# Side-chain replacements in a minibinder against a sulfatase

Target sulfatase sequence: MRGRDRHEGTSTGMLSEWSAECGADDPVLVVPWSSPDGELEWVDLREDPYALDDIHEANDHPALMAALRALNGPRSPVFTAKCDVWTMDSDELEAARMELMVEDAVATAGMVSYIDMVWRERTIFASRPRMEQMLYRLDRMAVELSYSLAQVEYILRPAVVELEGAVGEGFAVTLYVKAVGVDEAEAAERWDEALRAVTALLRAKELLGR

Starting minibinder sequence, 69 residues: SKELEEAKAAREKLKKEFAAFVAQAKEDEENGDSGISSSKRKRLTQRTIDTFQERLLQLRLLIEALEAQ

The site was a face of the target's β-strands and the loops around it. It mixed hydrophobic residues (V28, V30, W33, W86, V160) with acidic ones (E21, D84, E162) and basic ones (K82, R157). The binder's second helix lay across this face, while its first helix met the target loop containing P36.

All structures and effects on binding described here came from computational prediction, and none from laboratory measurement. Each variant was made from the best design so far, the incumbent, and compared with it.

## R47Y

Binder R47, in the second helix, formed salt bridges with target E21 and D26 and rested against P27. With tyrosine in its place, predicted affinity fell, and the starting design remained the incumbent. The variant could not be placed reliably on the target. A neutral ring cannot supply arginine's charge pairing, which was the likely cost.

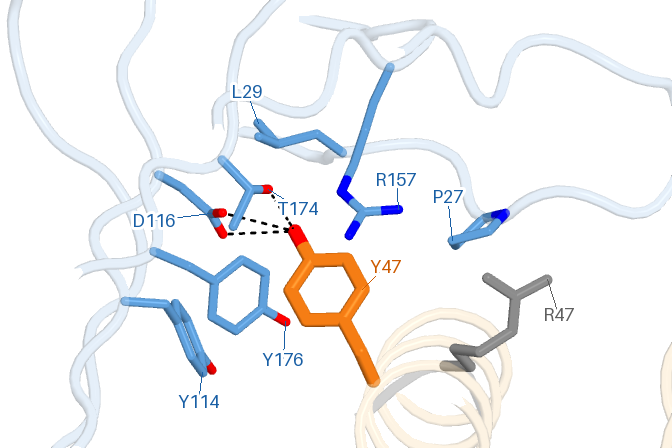
R47Y, with the old side chain in gray, the new one in orange, and target P27, L29, Y114, D116, R157, T174 and Y176 in blue. Here and below, any dashes link polar atoms that lie close in one sampled model; some don't hold up in repeat predictions, and the text doesn't count them.

## Q46S

Binder Q46, in the second helix, only grazed target K82 and Y114. Given serine there, the binder was predicted to bind better, and this variant became the incumbent.

Serine grazed the same residues. Nearby, binder K42 settled against target D84 and binder D50 against target L29, while binder S38 lost a hydrogen bond to target D89 and binder R47 its salt bridge to target D26. A small, neutral side chain may have let its neighbours sit closer to the strands.

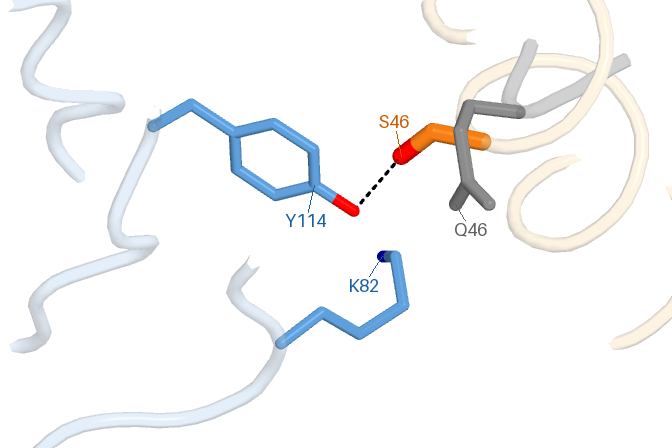
Q46S beside target K82 and Y114.

## D50H

Binder D50, midway along the second helix, paired with the positive charges of target K82 and R157 and touched L29. Compared with the incumbent, D50H was predicted to reduce affinity sharply and was set aside. No dependable bound structure emerged. Histidine, being mostly uncharged, probably gave up the salt bridges without supplying enough in return.

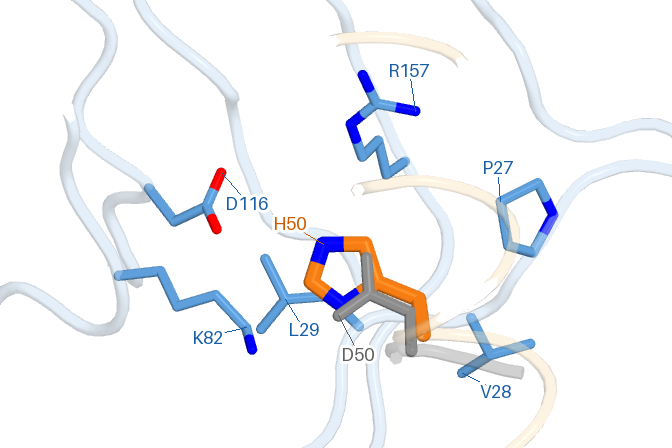
D50H among target P27, V28, L29, K82, D116 and R157.

## F18T

Binder F18, in the first helix, leaned on target P36. With threonine there, modelled affinity held about steady, and the incumbent stayed.

T18 still reached P36, suggesting that this contact did not require an aromatic ring. Contacts shifted around the start of the second helix, where binder K40 gained a salt bridge to target D91 and binder S39 loosened its hold on target E92.

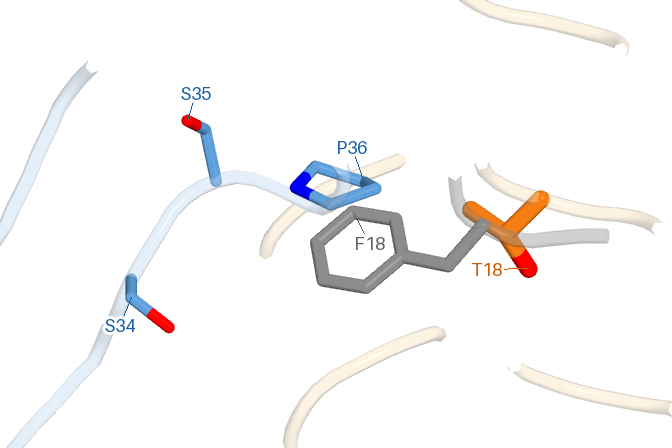
F18T beside target S34, S35 and P36.

## F18N

The same binder phenylalanine, lying against target P36, was next replaced with asparagine. The variant was expected to bind much as before, so F18 was retained. N18 also touched P36, while binder A19 lost that contact and binder V22 gained one with target D37. The position appeared tolerant of smaller, polar side chains.

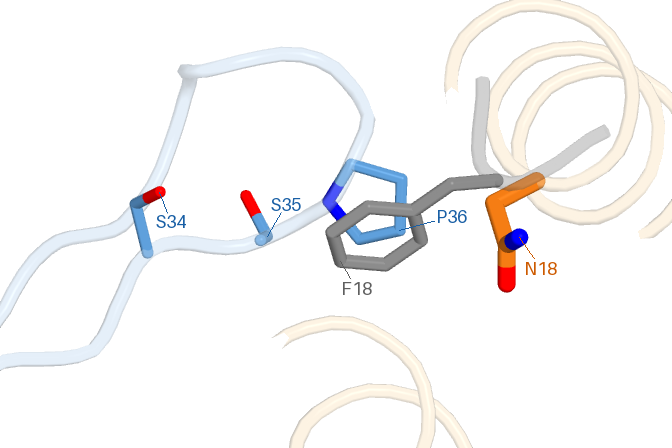
F18N beside target S34, S35 and P36.

## D50P

Proline replaced binder D50, the partner of target K82, R157 and L29. It was predicted to weaken binding greatly and was not kept. The model found no trustworthy placement. Proline removes both the negative charge and a backbone hydrogen-bond donor, so it may have distorted the second helix as well as breaking the salt bridges.

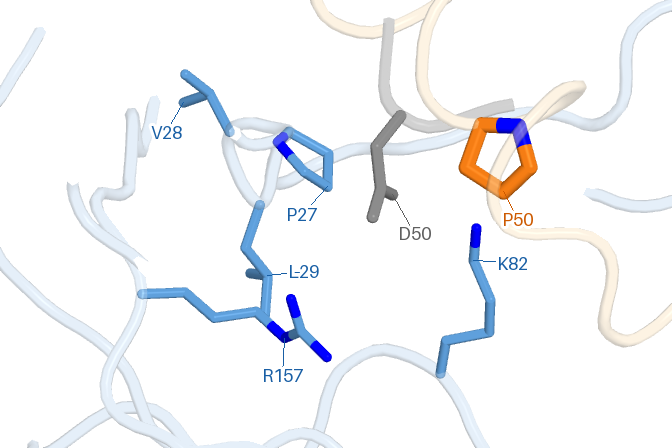
D50P among target P27, V28, L29, K82 and R157.

## R60Y

Binder R60, late in the second helix, formed a salt bridge with target E162. When the binder carried R60Y, computed affinity fell steeply, leaving the incumbent unchanged. The variant's bound arrangement was uncertain. The charge pair probably secured this end of the helix in a way that tyrosine could not.

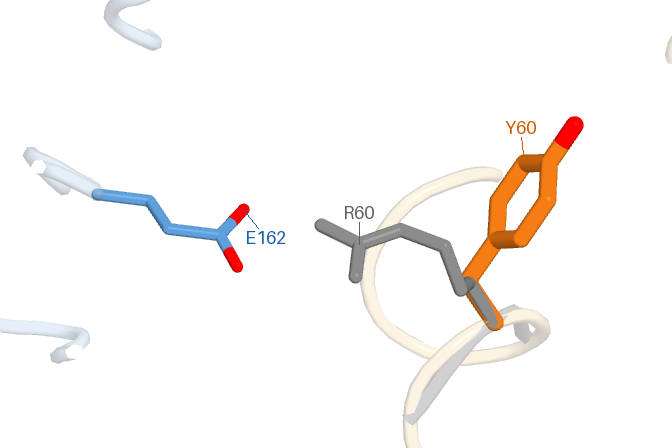
R60Y laid onto the earlier design's pose, with target E162.

## S46D

Binder S46 lightly brushed target K82 and Y114. Given aspartate instead, the binder was predicted to bind worse, and serine stayed.

D46 skimmed Y114 and formed no salt bridge with K82, and binder D50 lost its contact with target L29. A carboxylate may have been unwelcome so near target D84. Serine's lead over both glutamine and aspartate suggested a preference for something small and uncharged.

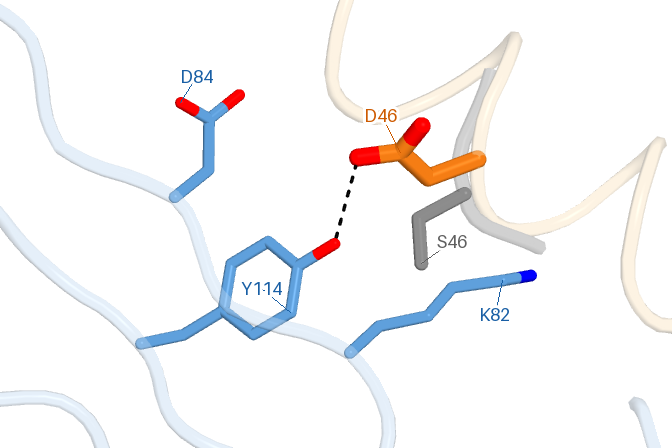
S46D beside target K82, D84 and Y114.

## D50E

Glutamate lengthened binder D50 by a methylene group while keeping the charge that paired with target K82 and R157. Relative to the incumbent, it was predicted to reduce affinity severely and was dropped. No reliable complex was available to explain this. Negative charge alone seemed insufficient, perhaps because the longer chain put the carboxylate out of line with its partners.

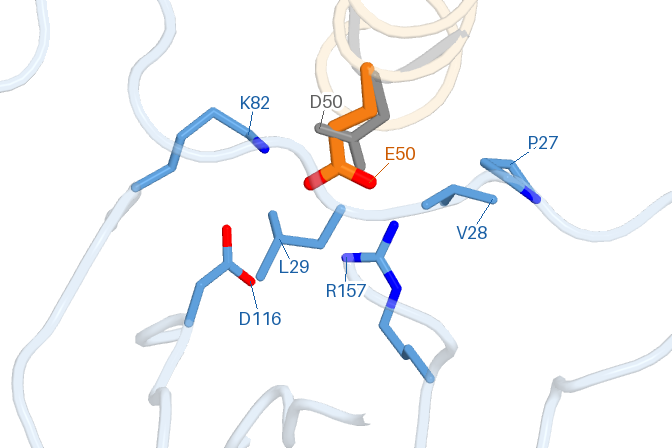
D50E laid onto the earlier design's pose, with target P27, V28, L29, K82, D116 and R157.

## S37Y

Binder S37, in the loop between the helices, had only glancing contact with target D89, D91 and E92. With tyrosine there, predicted affinity stayed about level, and the replacement was not adopted.

Y37 found no lasting partner on the target, so its bulk probably went unused. Binder R43 gained contacts with target W86 and E92, while binder S38 and S39 lost backbone hydrogen bonds to the target.

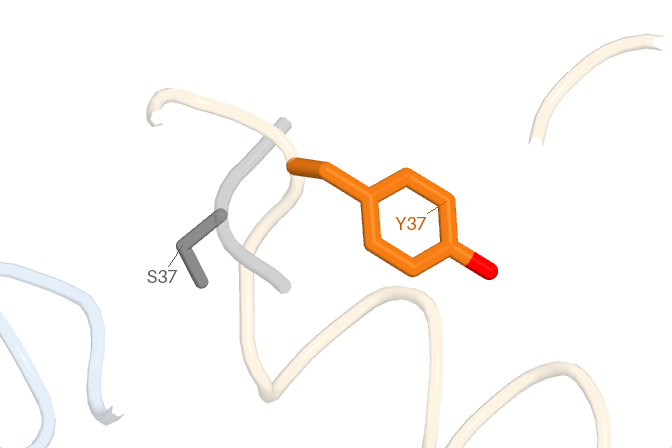
S37Y, with the old binder laid onto the new pose and no target residue near enough to draw.

## V22W

Binder V22, in the first helix, sat against target P36. Given tryptophan, the binder was predicted to bind far better. This variant became the incumbent, carrying Q46S and V22W.

W22 spread across target S35, P36 and L40 and hydrogen-bonded to D37. Binder K26 gained a salt bridge to target D37 and binder S39 a hydrogen bond to target W86, although binder A19 and Q53 lost contacts with the target loop. The broad indole, with its NH donor, probably suited a loop offering both nonpolar surface and an acidic group beyond valine's reach.

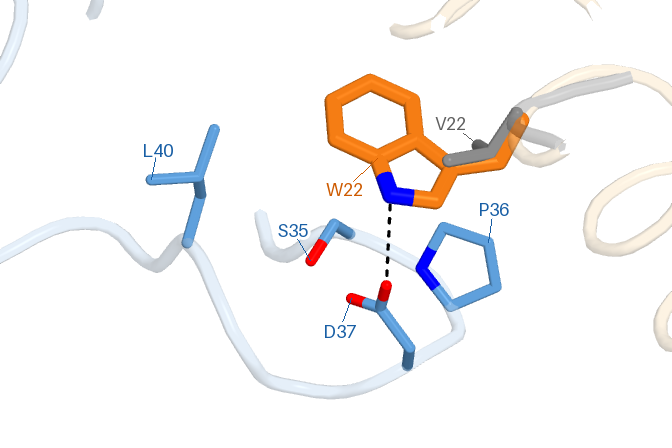
V22W with target S35, P36, D37 and L40.

## R43M

Binder R43, in the second helix, lay against target Y176, close to the like charge of target K178. R43M was predicted to leave affinity roughly unchanged and was not carried forward. Methionine kept the Y176 contact and removed the charge but added no new partner. Relieving the repulsion was apparently not enough by itself.

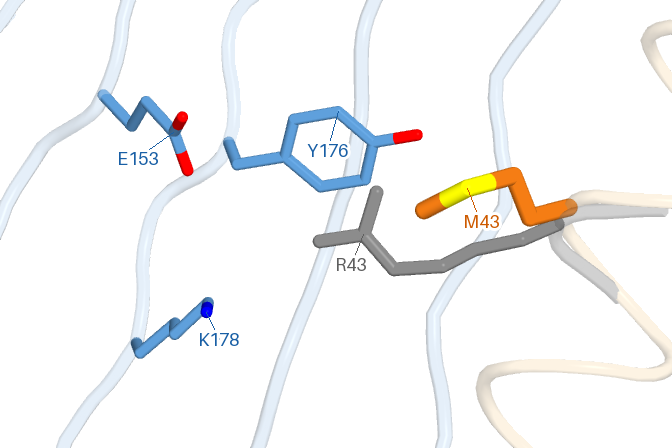
R43M beside target E153, Y176 and K178.

## D50Y

Binder D50, still bridging target K82 and R157, was replaced with tyrosine. With this replacement, modelled affinity held about steady, and the incumbent kept its aspartate.

Y50 lost the salt bridges but nestled against target L29, V30, W33, K82 and D116, hydrogen-bonding to D116. These contacts plausibly made up for the lost charge pairing. Unlike the earlier variants at position 50, this one also carried W22, so the tolerance could not be credited to tyrosine alone.

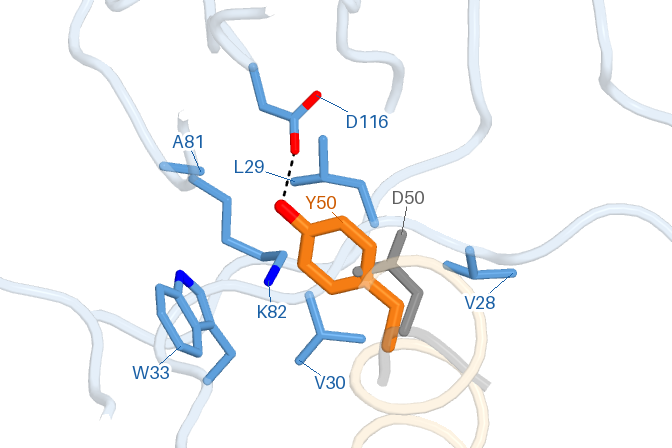
D50Y among target V28, L29, V30, W33, A81, K82 and D116.

## D50N

Asparagine put a neutral amide of similar size where binder D50 paired with target K82 and R157. The variant was expected to bind worse and was set aside. N50 touched target V28 and hydrogen-bonded to K82, but the salt bridges were gone. Without tyrosine's broad packing, it probably recovered only part of their contribution.

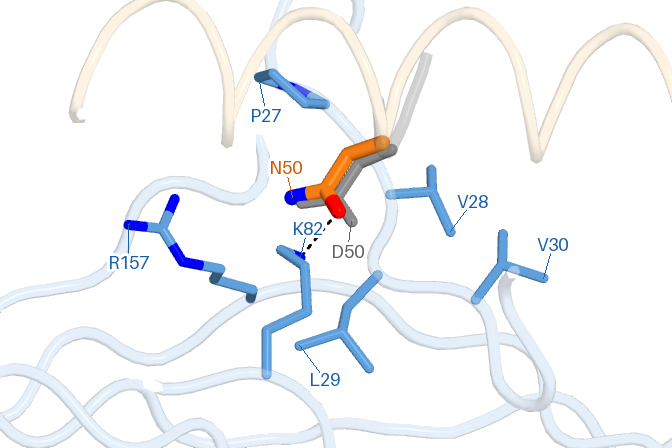
D50N among target P27, V28, L29, V30, K82 and R157.

## R43Y

Tyrosine replaced binder R43, which touched target Y176 near K178. Compared with the incumbent, R43Y was predicted to enhance affinity, and it joined Q46S and V22W in the new incumbent.

Y43 lay against target E21 and hydrogen-bonded to it, and binder E54 regained contact with target V30. Methionine had also removed the positive charge, without a clear gain, so the benefit more likely came from tyrosine's ring and hydroxyl engaging E21.

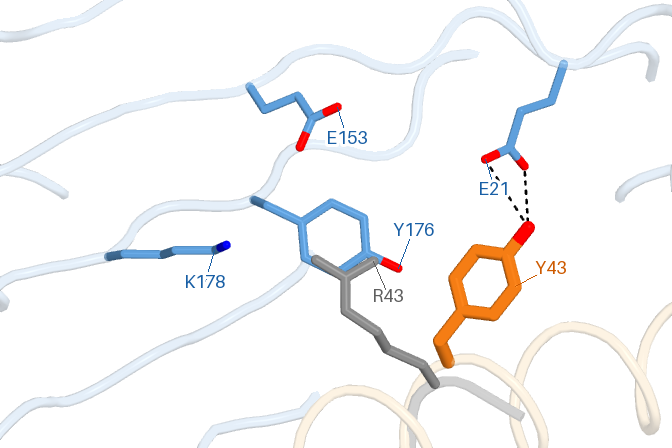
R43Y with target E21, E153, Y176 and K178.

## E54H

Binder E54, in the second helix, rested on target V28 and V30. With histidine there, computed affinity barely moved, and E54 stayed. H54 covered the same valines, and binder F18 picked up target S35. The position seemed to contribute through packing more than through charge.

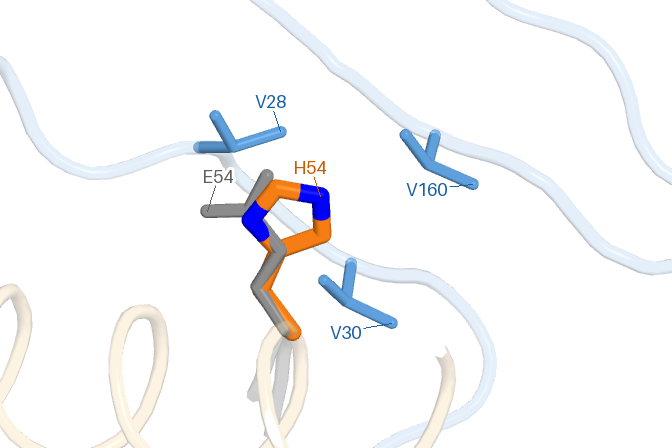
E54H beside target V28, V30 and V160.

## S38R

Binder S38, at the start of the second helix, hydrogen-bonded through its backbone to target D89. Given arginine, the binder was predicted to bind about as well, and the incumbent stood.

R38 kept the backbone bond, lay against target W86 and hydrogen-bonded to the backbone and side chain of T87, while binder E54 lost contact with target V30. The added contacts did not explain the unchanged result, though ordering a long, flexible side chain may have offset them.

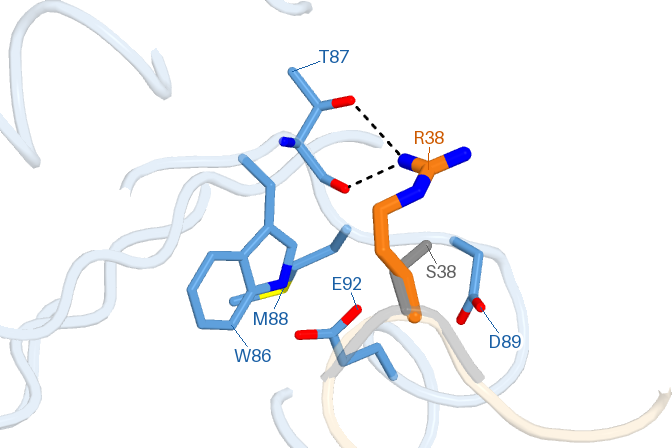
S38R with target W86, T87, M88, D89 and E92.

## The resulting design and the target's preferences

The best design overall carried V22W, R43Y and Q46S and was predicted to bind far better than the start.

Final sequence: SKELEEAKAAREKLKKEFAAFWAQAKEDEENGDSGISSSKRKYLTSRTIDTFQERLLQLRLLIEALEAQ

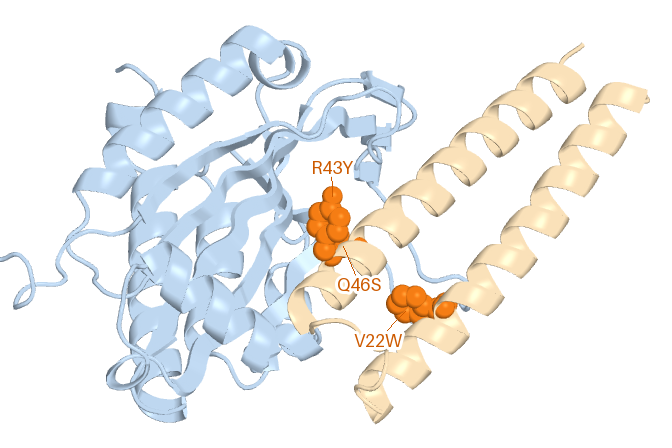
The whole final complex, with the target in pale blue, the binder in pale orange and the side chains that differ from the start as orange spheres.

The predictions favored a second helix whose charges complemented the target's: binder R47 with target E21, D50 with target K82 and R157, and R60 with target E162. Binder K42 also paired with target D84, and binder Q53 and L57 covered target V30, W33 and V160, though these binder positions were never varied. Around this core, the predictions favored a large aromatic at binder position 22 to cover the target's P36 loop, a hydrogen-bonding aromatic at 43 to reach target E21, and a small, neutral residue at 46.

Binder positions 18, 37, 38 and 54 tolerated the replacements tried without a clear predicted gain. The predictions argued against exchanging binder R47 or R60 for tyrosine, or placing aspartate at 46. At position 50 they disfavored histidine, proline, glutamate and asparagine. Only tyrosine, tried alongside W22, matched aspartate there, apparently by trading salt bridges for broad packing and a hydrogen bond.